Design review: an antibody Fv against small ribosomal subunit protein uS10

The target is small ribosomal subunit protein uS10 from Verrucomicrobiota incertae sedis; the sequence may be one domain of it.

Target sequence: MENSNLSKLKNKIRIILRSYHYKNIIEAVNNIMSIAFKTGSVFKGPVPLPVIKKKFAVNRSPHSDKESMDIFEIRIYKRLLDIIQPSPSTVDELKKLNLSSGVDINIII

Starting antibody Fv, with each chain numbered sequentially from its own first residue: VH: EVQLVQSGAEVKKPGESLNISCKASGYSFTLPLIAWVRQLPGKGLEWMGIIHLDDSTTRYSPSFQGQVTISADKSISTAYLQWRSLKASDSAVYYCARIEVPYAGLGLWGRGTLVTVSS VL: QSVLTQPPSVSGAPGQRVTISCAGSSSNIGAGFDVYWYQQLPGTAPKLLIYGNNRRPSGVPDRFSGSKSGTSASLAITGLQAEDEADYYCQSFDGKQKTYGVFGTGTKVTVL

Structure prediction before any mutation:
């Protein structure tokens, strides 16, 4: 009885991906969606979330007379993906995939 | 530029076999999932099945389970739809379509392959 | 096999608003899966019109809008134009059949 209700409450897994590298995050999305397909689950999204841009200025040294600065920009890409009606094998496979470096994975149940 | 290139129209007789193809070409970051969709003359779209090009995992709609074979050749990014023995009721247009990020819907479609089965 | 039910046809005069319903079930739309809409002009392949229930791909005019509620979805076309005369299909996923996709029965839009 409680198991049936808990199963209904866990009908969706939300996955938030972040990475400095666009190709890496797209690859991670593809891998997650492939896992969902392989294990008989279906996905919603992916939704590209707003890119986080960080800028900083660096003076040149040792001869920086500081009238000259370099402006650098770092971008953080984000994706939101839901897996609808995940199976136990979907969860198991997702845990194995979370070893990918350079992509931060946050799973919300 | 990404395209799905389908093999040409076919005119066949009942009982003959057929293999039609769908080649994904061009640059792509999208999912390697190819769906096959049938459209009978004057009728709507029917989902036949879907295949993952990399590992050939395939899901068939119940109406098409055992009626056709969906397969893939990863080395040339090609999906296939195969009949062992055609029936006149198989006369239709067959589309391949690909699930695309960010849509996760069928965002890329082939032009279709017309299959005509008659005596 | 599971199917999403659409009216066979709808019609409207140029400039009018038409809506197309897409009735699903608890195993597809009611399970929280997204709804997609496709436009098929005569003699051509279908084209993705709406994804994610209510989002438009680049190049699709904003007179096309989608919505989802409960086990059903709807496509609205405002400012109806002659070029909108086509067949329209909804599509979702079905968790019960594990086929990943299920299409609607299709709706012919006629511009009077």
């Amino acid at each position: 009885m409680e198991n049936s209700n808990l199963s209904k409450l866990k009908n969706k897994i939300r996955i938030i991906l972040r990475s400095y590298h666009y190709k890496n995050i797209i690859e991670a999305v593809n891998n997650i969606m492939s896992i969902a397909f392989k294990t008989g689950s279906v996905f919603k999204g992916p939704v590209p979330l707003p890119v986080i841009k960080k800028k900083f200025a660096v003076n040149r040294s040792p001869h920086s007379d500081k009238e000259s600065m370099d402006i650098f920009e770092i971008r953080i890409y984000k994706r939101l993906l839901d897996i609808i009606q995940p199976s136990p094998s979907t969860v198991d496979e997702l845990k194995k995939l979370n070893l990918s470096s350079g992509v931060d994975i946050n799973i919300i149940i | 530029e990404v395209q799905l290139v389908q093999s040409g129209a076919e005119v066949k007789k009942p009982g003959e076999s057929l293999n039609i193809s769908c080649k994904a070409s061009g640059y792509s970051f999208t999912l390697p999932l190819i769906a096959w969709v049938r459209q009978l003359p004057g009728k709507g779209l029917e989902w036949m099945g879907i295949i993952h090009l990399d590992d050939s995992t395939t899901r068939y709609s119940p109406s098409f389970q055992g009626q056709v074979t969906i397969s893939a050749d990863k080395s040339i990014s090609t999906a296939y739809l195969q009949w062992r023995s055609l029936k006149a009721s198989d006369s239709a247009v067959y589309y391949c379509a690909r699930i695309e990020v960010p849509y996760a819907g069928l965002g890329l479609w082939g032009r279709g392959t017309l299959v005509t089965v008659s005596s | 096999q599971s199917v999403l039910t659409q009216p066979p046809s709808v019609s409207g005069a140029p400039g009018q608003r038409v809506t197309i319903s897409c009735a699903g079930s608890s195993s597809n739309i009611g399970a929280g899966f997204d709804v997609y809409w496709y436009q098929q002009l005569p003699g051509t392949a279908p084209k993705l019109l709406i994804y994610g229930n209510n989002r438009r791909p680049s190049g699709v005019p904003d007179r096309f809008s989608g919505s989802k509620s409960g086990t059903s979805a709807s496509l609205a076309i405002t400012g109806l134009q002659a070029e909108d005369e086509a067949d329209y299909y909804c599509q979702s996923f079905d968790g019960k059949q594990k086929t990943y996709g299920v299409f609607g029965t299709g709706t012919k839009v006629t511009v009077l």

All structures and binding outcomes below are computational estimates based on predicted interfaces; none has been measured.

1. The first variant carries three replacements: heavy-chain p.Ile50Leu in CDR-H2, light-chain p.Arg55Ile in CDR-L2 and light-chain p.Lys96Ile in CDR-L3. In the starting design, heavy-chain Ile50 packs against target Phe37, light-chain Arg55 lightly touches target Val47, and light-chain Lys96 has no lasting contact with the target. Predicted binding is much stronger, and this variant becomes the baseline. Leu50 keeps the Phe37 contact, Ile55 now packs against target Pro48, and Ile96 reaches target Asn5, Leu6 and Leu9. A likely contributor is the exchange of a charged side chain for a greasy one beside the two target leucines, though the three replacements are not separated here.

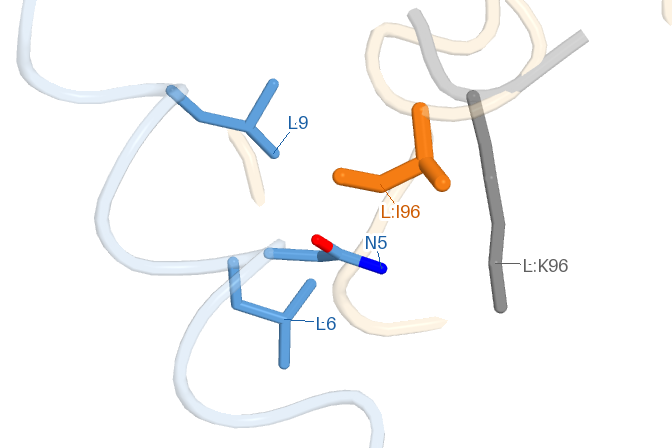
Light-chain p.Lys96Ile beside target Asn5, Leu6 and Leu9, with the old side chain in gray, the new one in orange and the target's residues in blue. Each close-up shows one of several predicted models, with close polar atoms joined by dashes; the text follows the consensus of the predictions, so the two can differ.

2. Light-chain p.Tyr36Asp, in CDR-L1, is the only replacement in this variant. Tyr36 makes just a slight contact with target Gly45. The result is a large predicted loss, so the baseline stays. Asp36 has no steady contact of its own, and the changes spread to its neighbors: light-chain Phe33 and Phe93 both lose target Phe43, while heavy-chain Val101 loses target Asn30. Phe93 does pick up target Val42. Swapping a large aromatic residue for a small, charged one probably disturbs the surrounding loops more than it alters any direct contact.

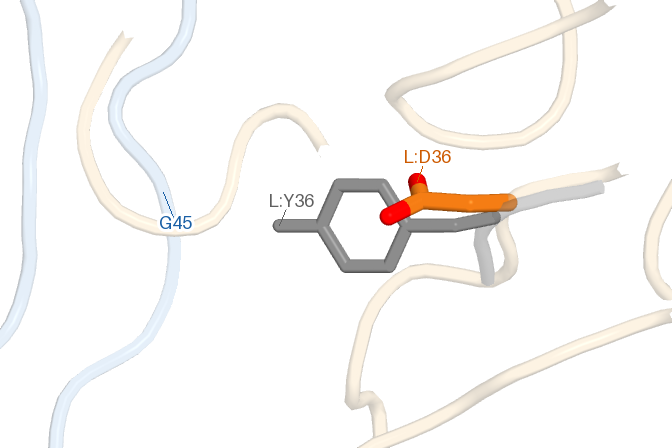
Light-chain p.Tyr36Asp, shown with target Gly45.

3. This variant tests light-chain p.Thr99Ile in CDR-L3. Thr99 only grazes target Val42. By the score the two designs are about level, and the baseline is kept. Ile99 grazes the same valine, and no other contact changes. The likely reading is that a side chain of this modest size, polar or not, has little influence here.

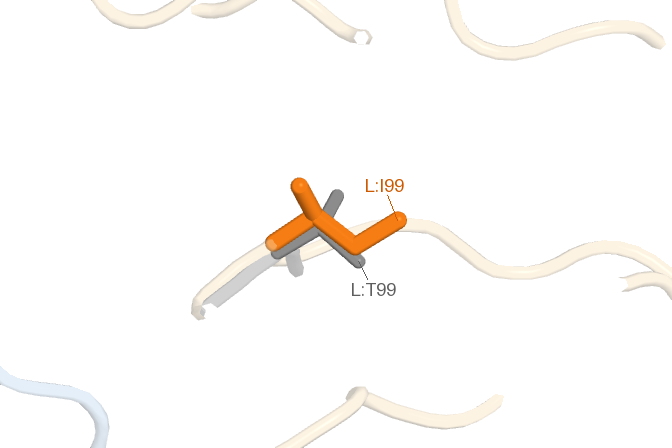
Light-chain p.Thr99Ile, with no target residue close enough to be drawn.

4. Two replacements come together: heavy-chain p.Leu31Arg in CDR-H1 and light-chain p.Phe33Ile in CDR-L1. Leu31 packs against target Asn30, Met33 and Ser34, and its backbone hydrogen-bonds to Asn30. Phe33 covers target Val42, Phe43, Lys44 and Ile84. The variant is inferior by the score and is not carried forward. Arg31 retains only the backbone hydrogen bond, and Ile33 retains only Val42. Elsewhere, light-chain Ala31 loses its backbone hydrogen bond to target Lys44, Phe93 loses Phe43 and Ile96 loses Asn5, although Thr99 gains Phe37. Ile is smaller than Phe and has no ring, which may explain its reduced coverage; how much each replacement costs remains unknown.

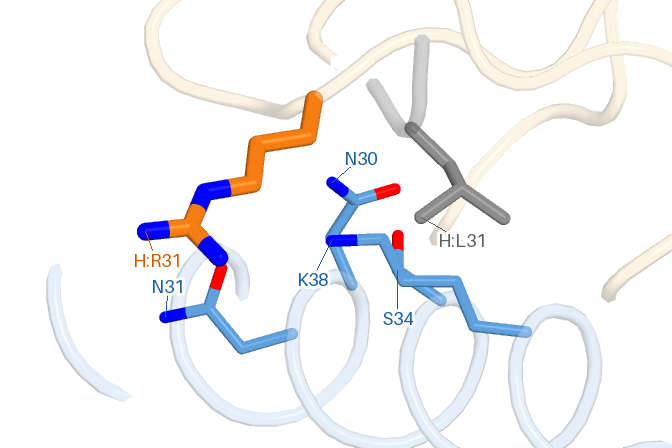
Heavy-chain p.Leu31Arg near target Asn30, Asn31, Ser34 and Lys38.

5. Here the replacements are heavy-chain p.Thr30Glu in CDR-H1, light-chain p.Ser27Val in CDR-L1 and light-chain p.Thr99Lys in CDR-L3. All three original residues sit at the margins of the interface: Thr30 brushes target Asn30, Ser27 brushes target Leu6 and Leu9, and Thr99 brushes target Val42. Predicted affinity decreases sharply, and the baseline is unchanged. The model finds no reliable placement for this variant, so there are no new contacts to interpret. The loss cannot be assigned to any one replacement.

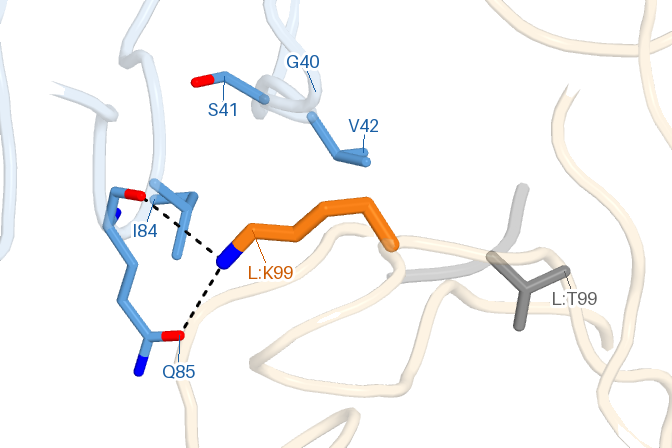
Light-chain p.Thr99Lys near target Gly40, Ser41, Val42, Ile84 and Gln85.

6. Light-chain position 99 is now tested with an aromatic residue, p.Thr99Tyr, and nothing else changes. As before, the original Thr99 only skims target Val42. The score gives a predicted loss, and the variant is set aside. Tyr99 does pack against Val42, but light-chain Phe33 and Phe93 both lose target Phe43, and light-chain Lys98 loses target Gln85. The added bulk probably crowds these neighbors, costing more than the new contact returns.

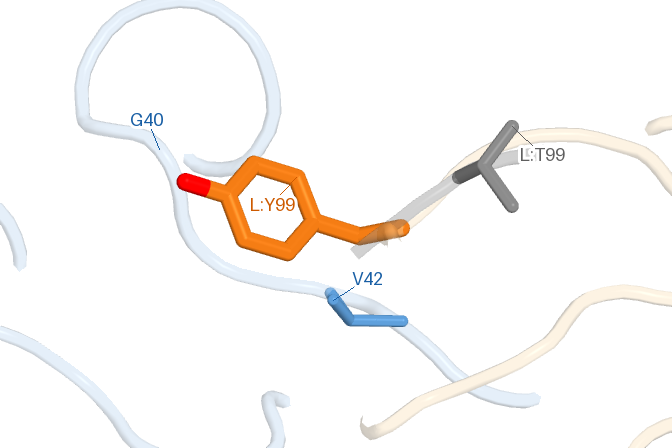
Light-chain p.Thr99Tyr beside target Gly40 and Val42.

7. This variant combines heavy-chain p.Pro102Leu in CDR-H3 with light-chain p.Ile96Val and p.Tyr100Lys, both in CDR-L3. Pro102 lightly touches target Tyr22. Ile96 packs against target Asn5, Leu6 and Leu9. Tyr100 packs against target Phe37, Val42 and Phe43, and its side chain hydrogen-bonds to the backbone of target Ser41. Predicted binding is far weaker, so the baseline holds. Leu102 gains target Tyr22, Ile26, Val29 and Arg79, yet Val96 and Lys100 have no steady contacts and the whole binder shifts on the target. Losing the aromatic ring at position 100 is a plausible contributor, but the three replacements are confounded.

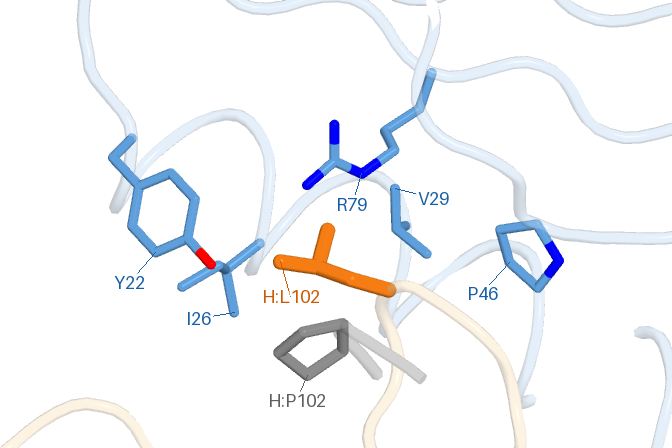
Heavy-chain p.Pro102Leu near target Tyr22, Ile26, Val29, Pro46 and Arg79.

8. Heavy-chain p.Tyr27Glu in CDR-H1 is paired with light-chain p.Ile96Asn in CDR-L3. Tyr27 makes slight contact with target Lys23, while Ile96 packs against target Asn5, Leu6 and Leu9. There is a large predicted loss, and the variant is not adopted. Neither new residue holds a steady contact. Light-chain Ser26 also loses Leu6, Ala31 loses its backbone hydrogen bond to target Lys44, and Phe93 loses target Phe43. Polar Asn is probably a poor partner for the target leucines, though the share due to Glu27 is unresolved.

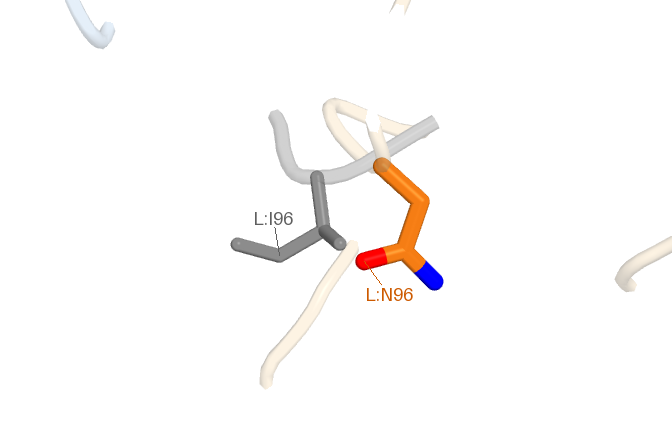
Light-chain p.Ile96Asn, with no target residue close enough to be drawn.

9. The replacements are heavy-chain p.Arg59Tyr in CDR-H2, light-chain p.Ser27Gly in CDR-L1 and light-chain p.Tyr100Thr in CDR-L3. The Arg59 side chain hydrogen-bonds to the backbone of target Phe37 and Ser41 and packs against Phe37 and Gly40. Ser27 has slight contact with target Leu6 and Leu9, and Tyr100 has the contacts described in paragraph 7. By the score this variant is greatly inferior, leaving the baseline in place. No dependable pose emerges, so the new contacts are unknown. Tyr and Thr both lack the positive charge of Arg and Thr also lacks an aromatic ring, which may matter, but the cause cannot be isolated.

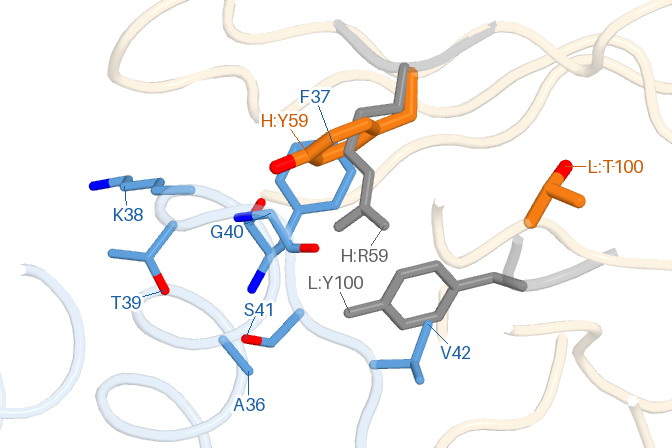
Heavy-chain p.Arg59Tyr and light-chain p.Tyr100Thr near target residues Ala36 to Val42.

10. Heavy-chain p.Ile99Leu in CDR-H3 comes with light-chain p.Ile55Arg in CDR-L2, which restores the residue of the starting design. Ile99 lightly touches target Met33, and Ile55 packs against target Pro48. Predicted affinity increases, and this variant becomes the new baseline. Leu99 still touches Met33 lightly, and Arg55 still packs against Pro48. The listed contacts are therefore essentially the same and do not explain the gain, nor do they show which replacement supplies it.

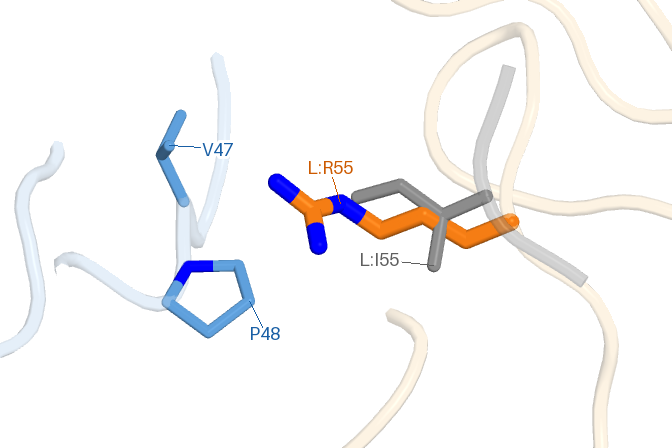
Light-chain p.Ile55Arg beside target Val47 and Pro48.

11. Three light-chain replacements are made at once: p.Gly32Arg and p.Phe33Trp in CDR-L1, and p.Arg55Ser in CDR-L2. Gly32 is in slight contact with target Lys44, Phe33 packs against target Val42, Phe43, Lys44 and Ile84, and Arg55 packs against target Pro48. Predicted binding is much weaker, and the baseline remains. The model does not settle on a trustworthy arrangement. Placing a positively charged Arg near target Lys44 may be unfavorable, but the other two replacements could be equally responsible.

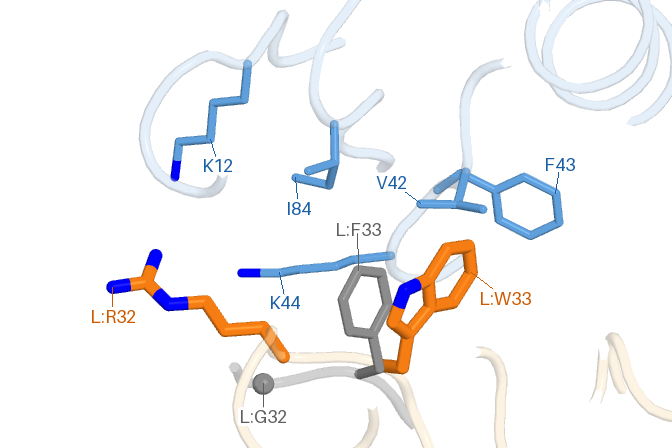
Light-chain p.Gly32Arg and p.Phe33Trp near target Lys12, Val42, Phe43, Lys44 and Ile84.

12. Light-chain p.Ala31Trp, in CDR-L1, stands alone in this variant. The backbone of Ala31 hydrogen-bonds to target Lys44. The outcome is a predicted loss, and the replacement is not kept. Trp31 packs against target Gln85, but the Lys44 hydrogen bond disappears and light-chain Ser26 loses target Leu6. Heavy-chain Arg59 trades its hydrogen bond to the Ser41 backbone for one to the Lys38 backbone and no longer packs against Gly40. The much larger side chain probably displaces a close-fitting part of the loop.

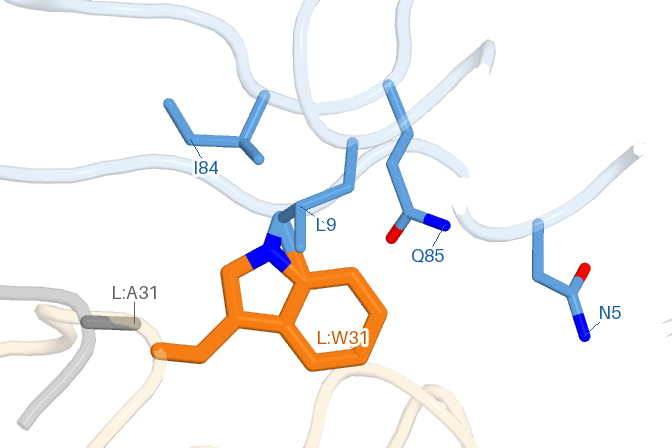
Light-chain p.Ala31Trp near target Asn5, Leu9, Ile84 and Gln85.

13. This variant introduces three charged residues: heavy-chain p.Leu99Asp in CDR-H3, and light-chain p.Ser26Glu and p.Ser27Arg in CDR-L1. Leu99 lightly touches target Met33, Ser26 packs against target Leu6, and Ser27 lightly touches target Leu6 and Leu9. The score falls heavily, a large predicted loss, and the baseline stands. No reliable pose is available to show new contacts. Charge beside these nonpolar target residues is a plausible problem, though the separate effects cannot be told apart.

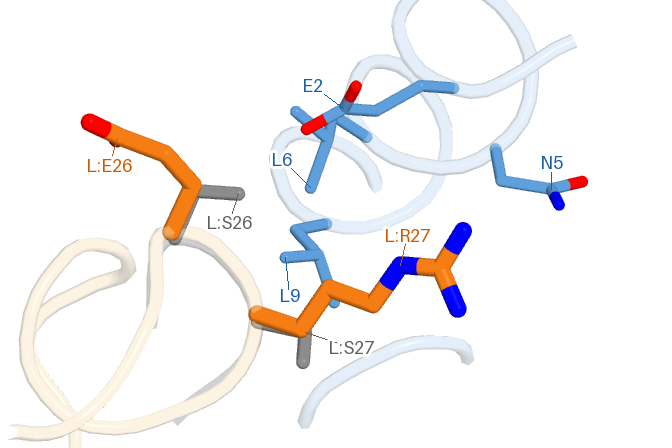
Light-chain p.Ser26Glu and p.Ser27Arg near target Glu2, Asn5, Leu6 and Leu9.

14. Heavy-chain p.Leu31Tyr, in CDR-H1, is a single replacement. Leu31 packs against target Asn30, Met33 and Ser34. This variant is superior by the score and becomes the baseline. Tyr31 itself only lightly touches target Ile26, while heavy-chain Pro102 now packs against that same residue. The lost Leu31 contacts make the predicted gain hard to explain from the interface alone.

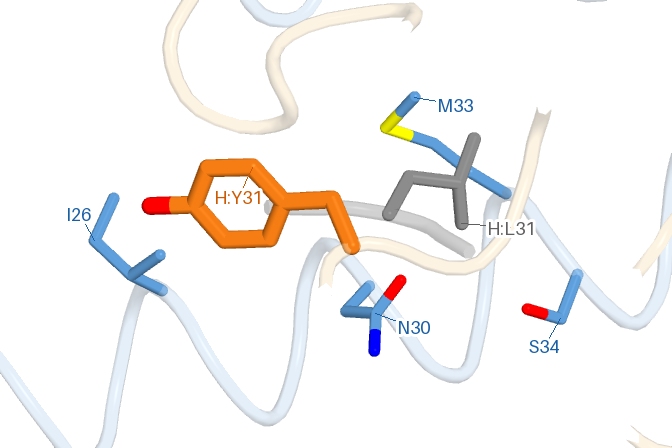
Heavy-chain p.Leu31Tyr near target Ile26, Asn30, Met33 and Ser34.

15. Light-chain p.Tyr100Lys, in CDR-L3, is tested by itself. Tyr100 packs against target Phe37, Val42 and Phe43, and its side chain hydrogen-bonds to the Ser41 backbone. Predicted binding drops by a large margin, and the baseline is retained. Lys100 has no steady contact. Heavy-chain Arg59 loses its hydrogen bonds to the backbone of target Gly40 and Ser41 and its packing on Gly40, gaining one to the Lys38 backbone; light-chain Lys98 gains Gly40 and Val42. Lys lacks the aromatic ring that Tyr offers to the target's nonpolar surface, which likely accounts for much of the loss.

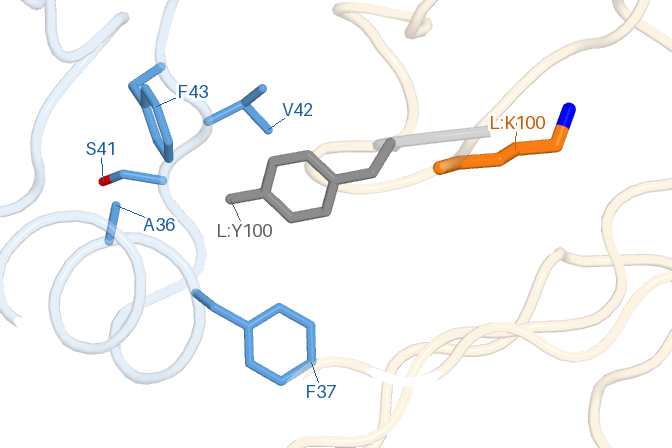
Light-chain p.Tyr100Lys near target Ala36, Phe37, Ser41, Val42 and Phe43.

The overall best is the variant from paragraph 14, with a large predicted gain over the starting design: VH: EVQLVQSGAEVKKPGESLNISCKASGYSFTYPLIAWVRQLPGKGLEWMGLIHLDDSTTRYSPSFQGQVTISADKSISTAYLQWRSLKASDSAVYYCARLEVPYAGLGLWGRGTLVTVSS VL: QSVLTQPPSVSGAPGQRVTISCAGSSSNIGAGFDVYWYQQLPGTAPKLLIYGNNRRPSGVPDRFSGSKSGTSASLAITGLQAEDEADYYCQSFDGIQKTYGVFGTGTKVTVL

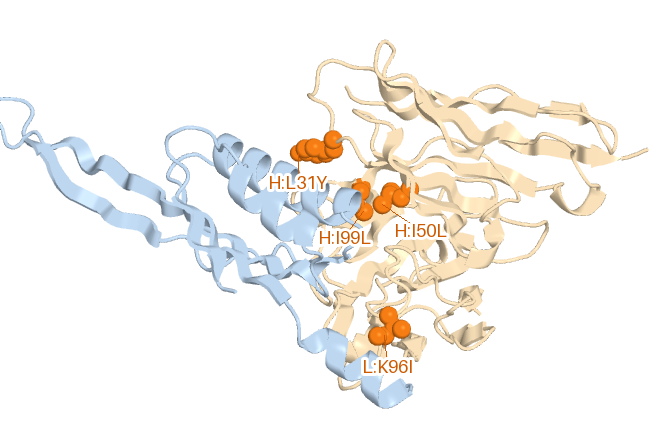
The whole final complex, with the target in pale blue, the binder in pale orange and the side chains that differ from the start as orange spheres.

What this target wants from a binder

The predictions favor a largely nonpolar interface centered on target Phe37, supported by well-placed polar contacts. Heavy-chain Leu33, Leu50 and Thr57 pack against Phe37, and Val101 covers target Ile26, Val29, Asn30 and Met33. Around them, the His52 side chain hydrogen-bonds to target Ser34, Asp55 forms a salt bridge with target Lys38, and Arg59 hydrogen-bonds to the backbone of Phe37, Gly40 and Ser41. These are modelled contacts; most were not tested by replacement.

The clearest lesson is at light-chain position 100: keep Tyr, since Lys alone brings a large predicted loss. Light-chain Tyr36 also merits keeping, despite its slight contact, because Asp is strongly disfavored. Ala suits light-chain position 31 better than Trp. At light-chain position 99, Thr and Ile are about equal, while Tyr is worse; Lys appears only in a failing combination.

Other lessons are less certain. Ile at light-chain position 96 suits target Leu6 and Leu9, whereas Val and Asn lose those contacts, but every change there came with others. Phe at light-chain position 33 has broad contacts, and Ile and Trp appear only in weaker combinations. Light-chain position 55 accepts Arg or Ile in improved variants. At heavy-chain position 31, Tyr is favored over Leu for reasons the contacts leave open, and Arg was tried only alongside another replacement. Finally, the predictions advise caution with new charges near target Leu6, Leu9 and Met33, and with added bulk in the light-chain loops, where gaining one contact can cost several others.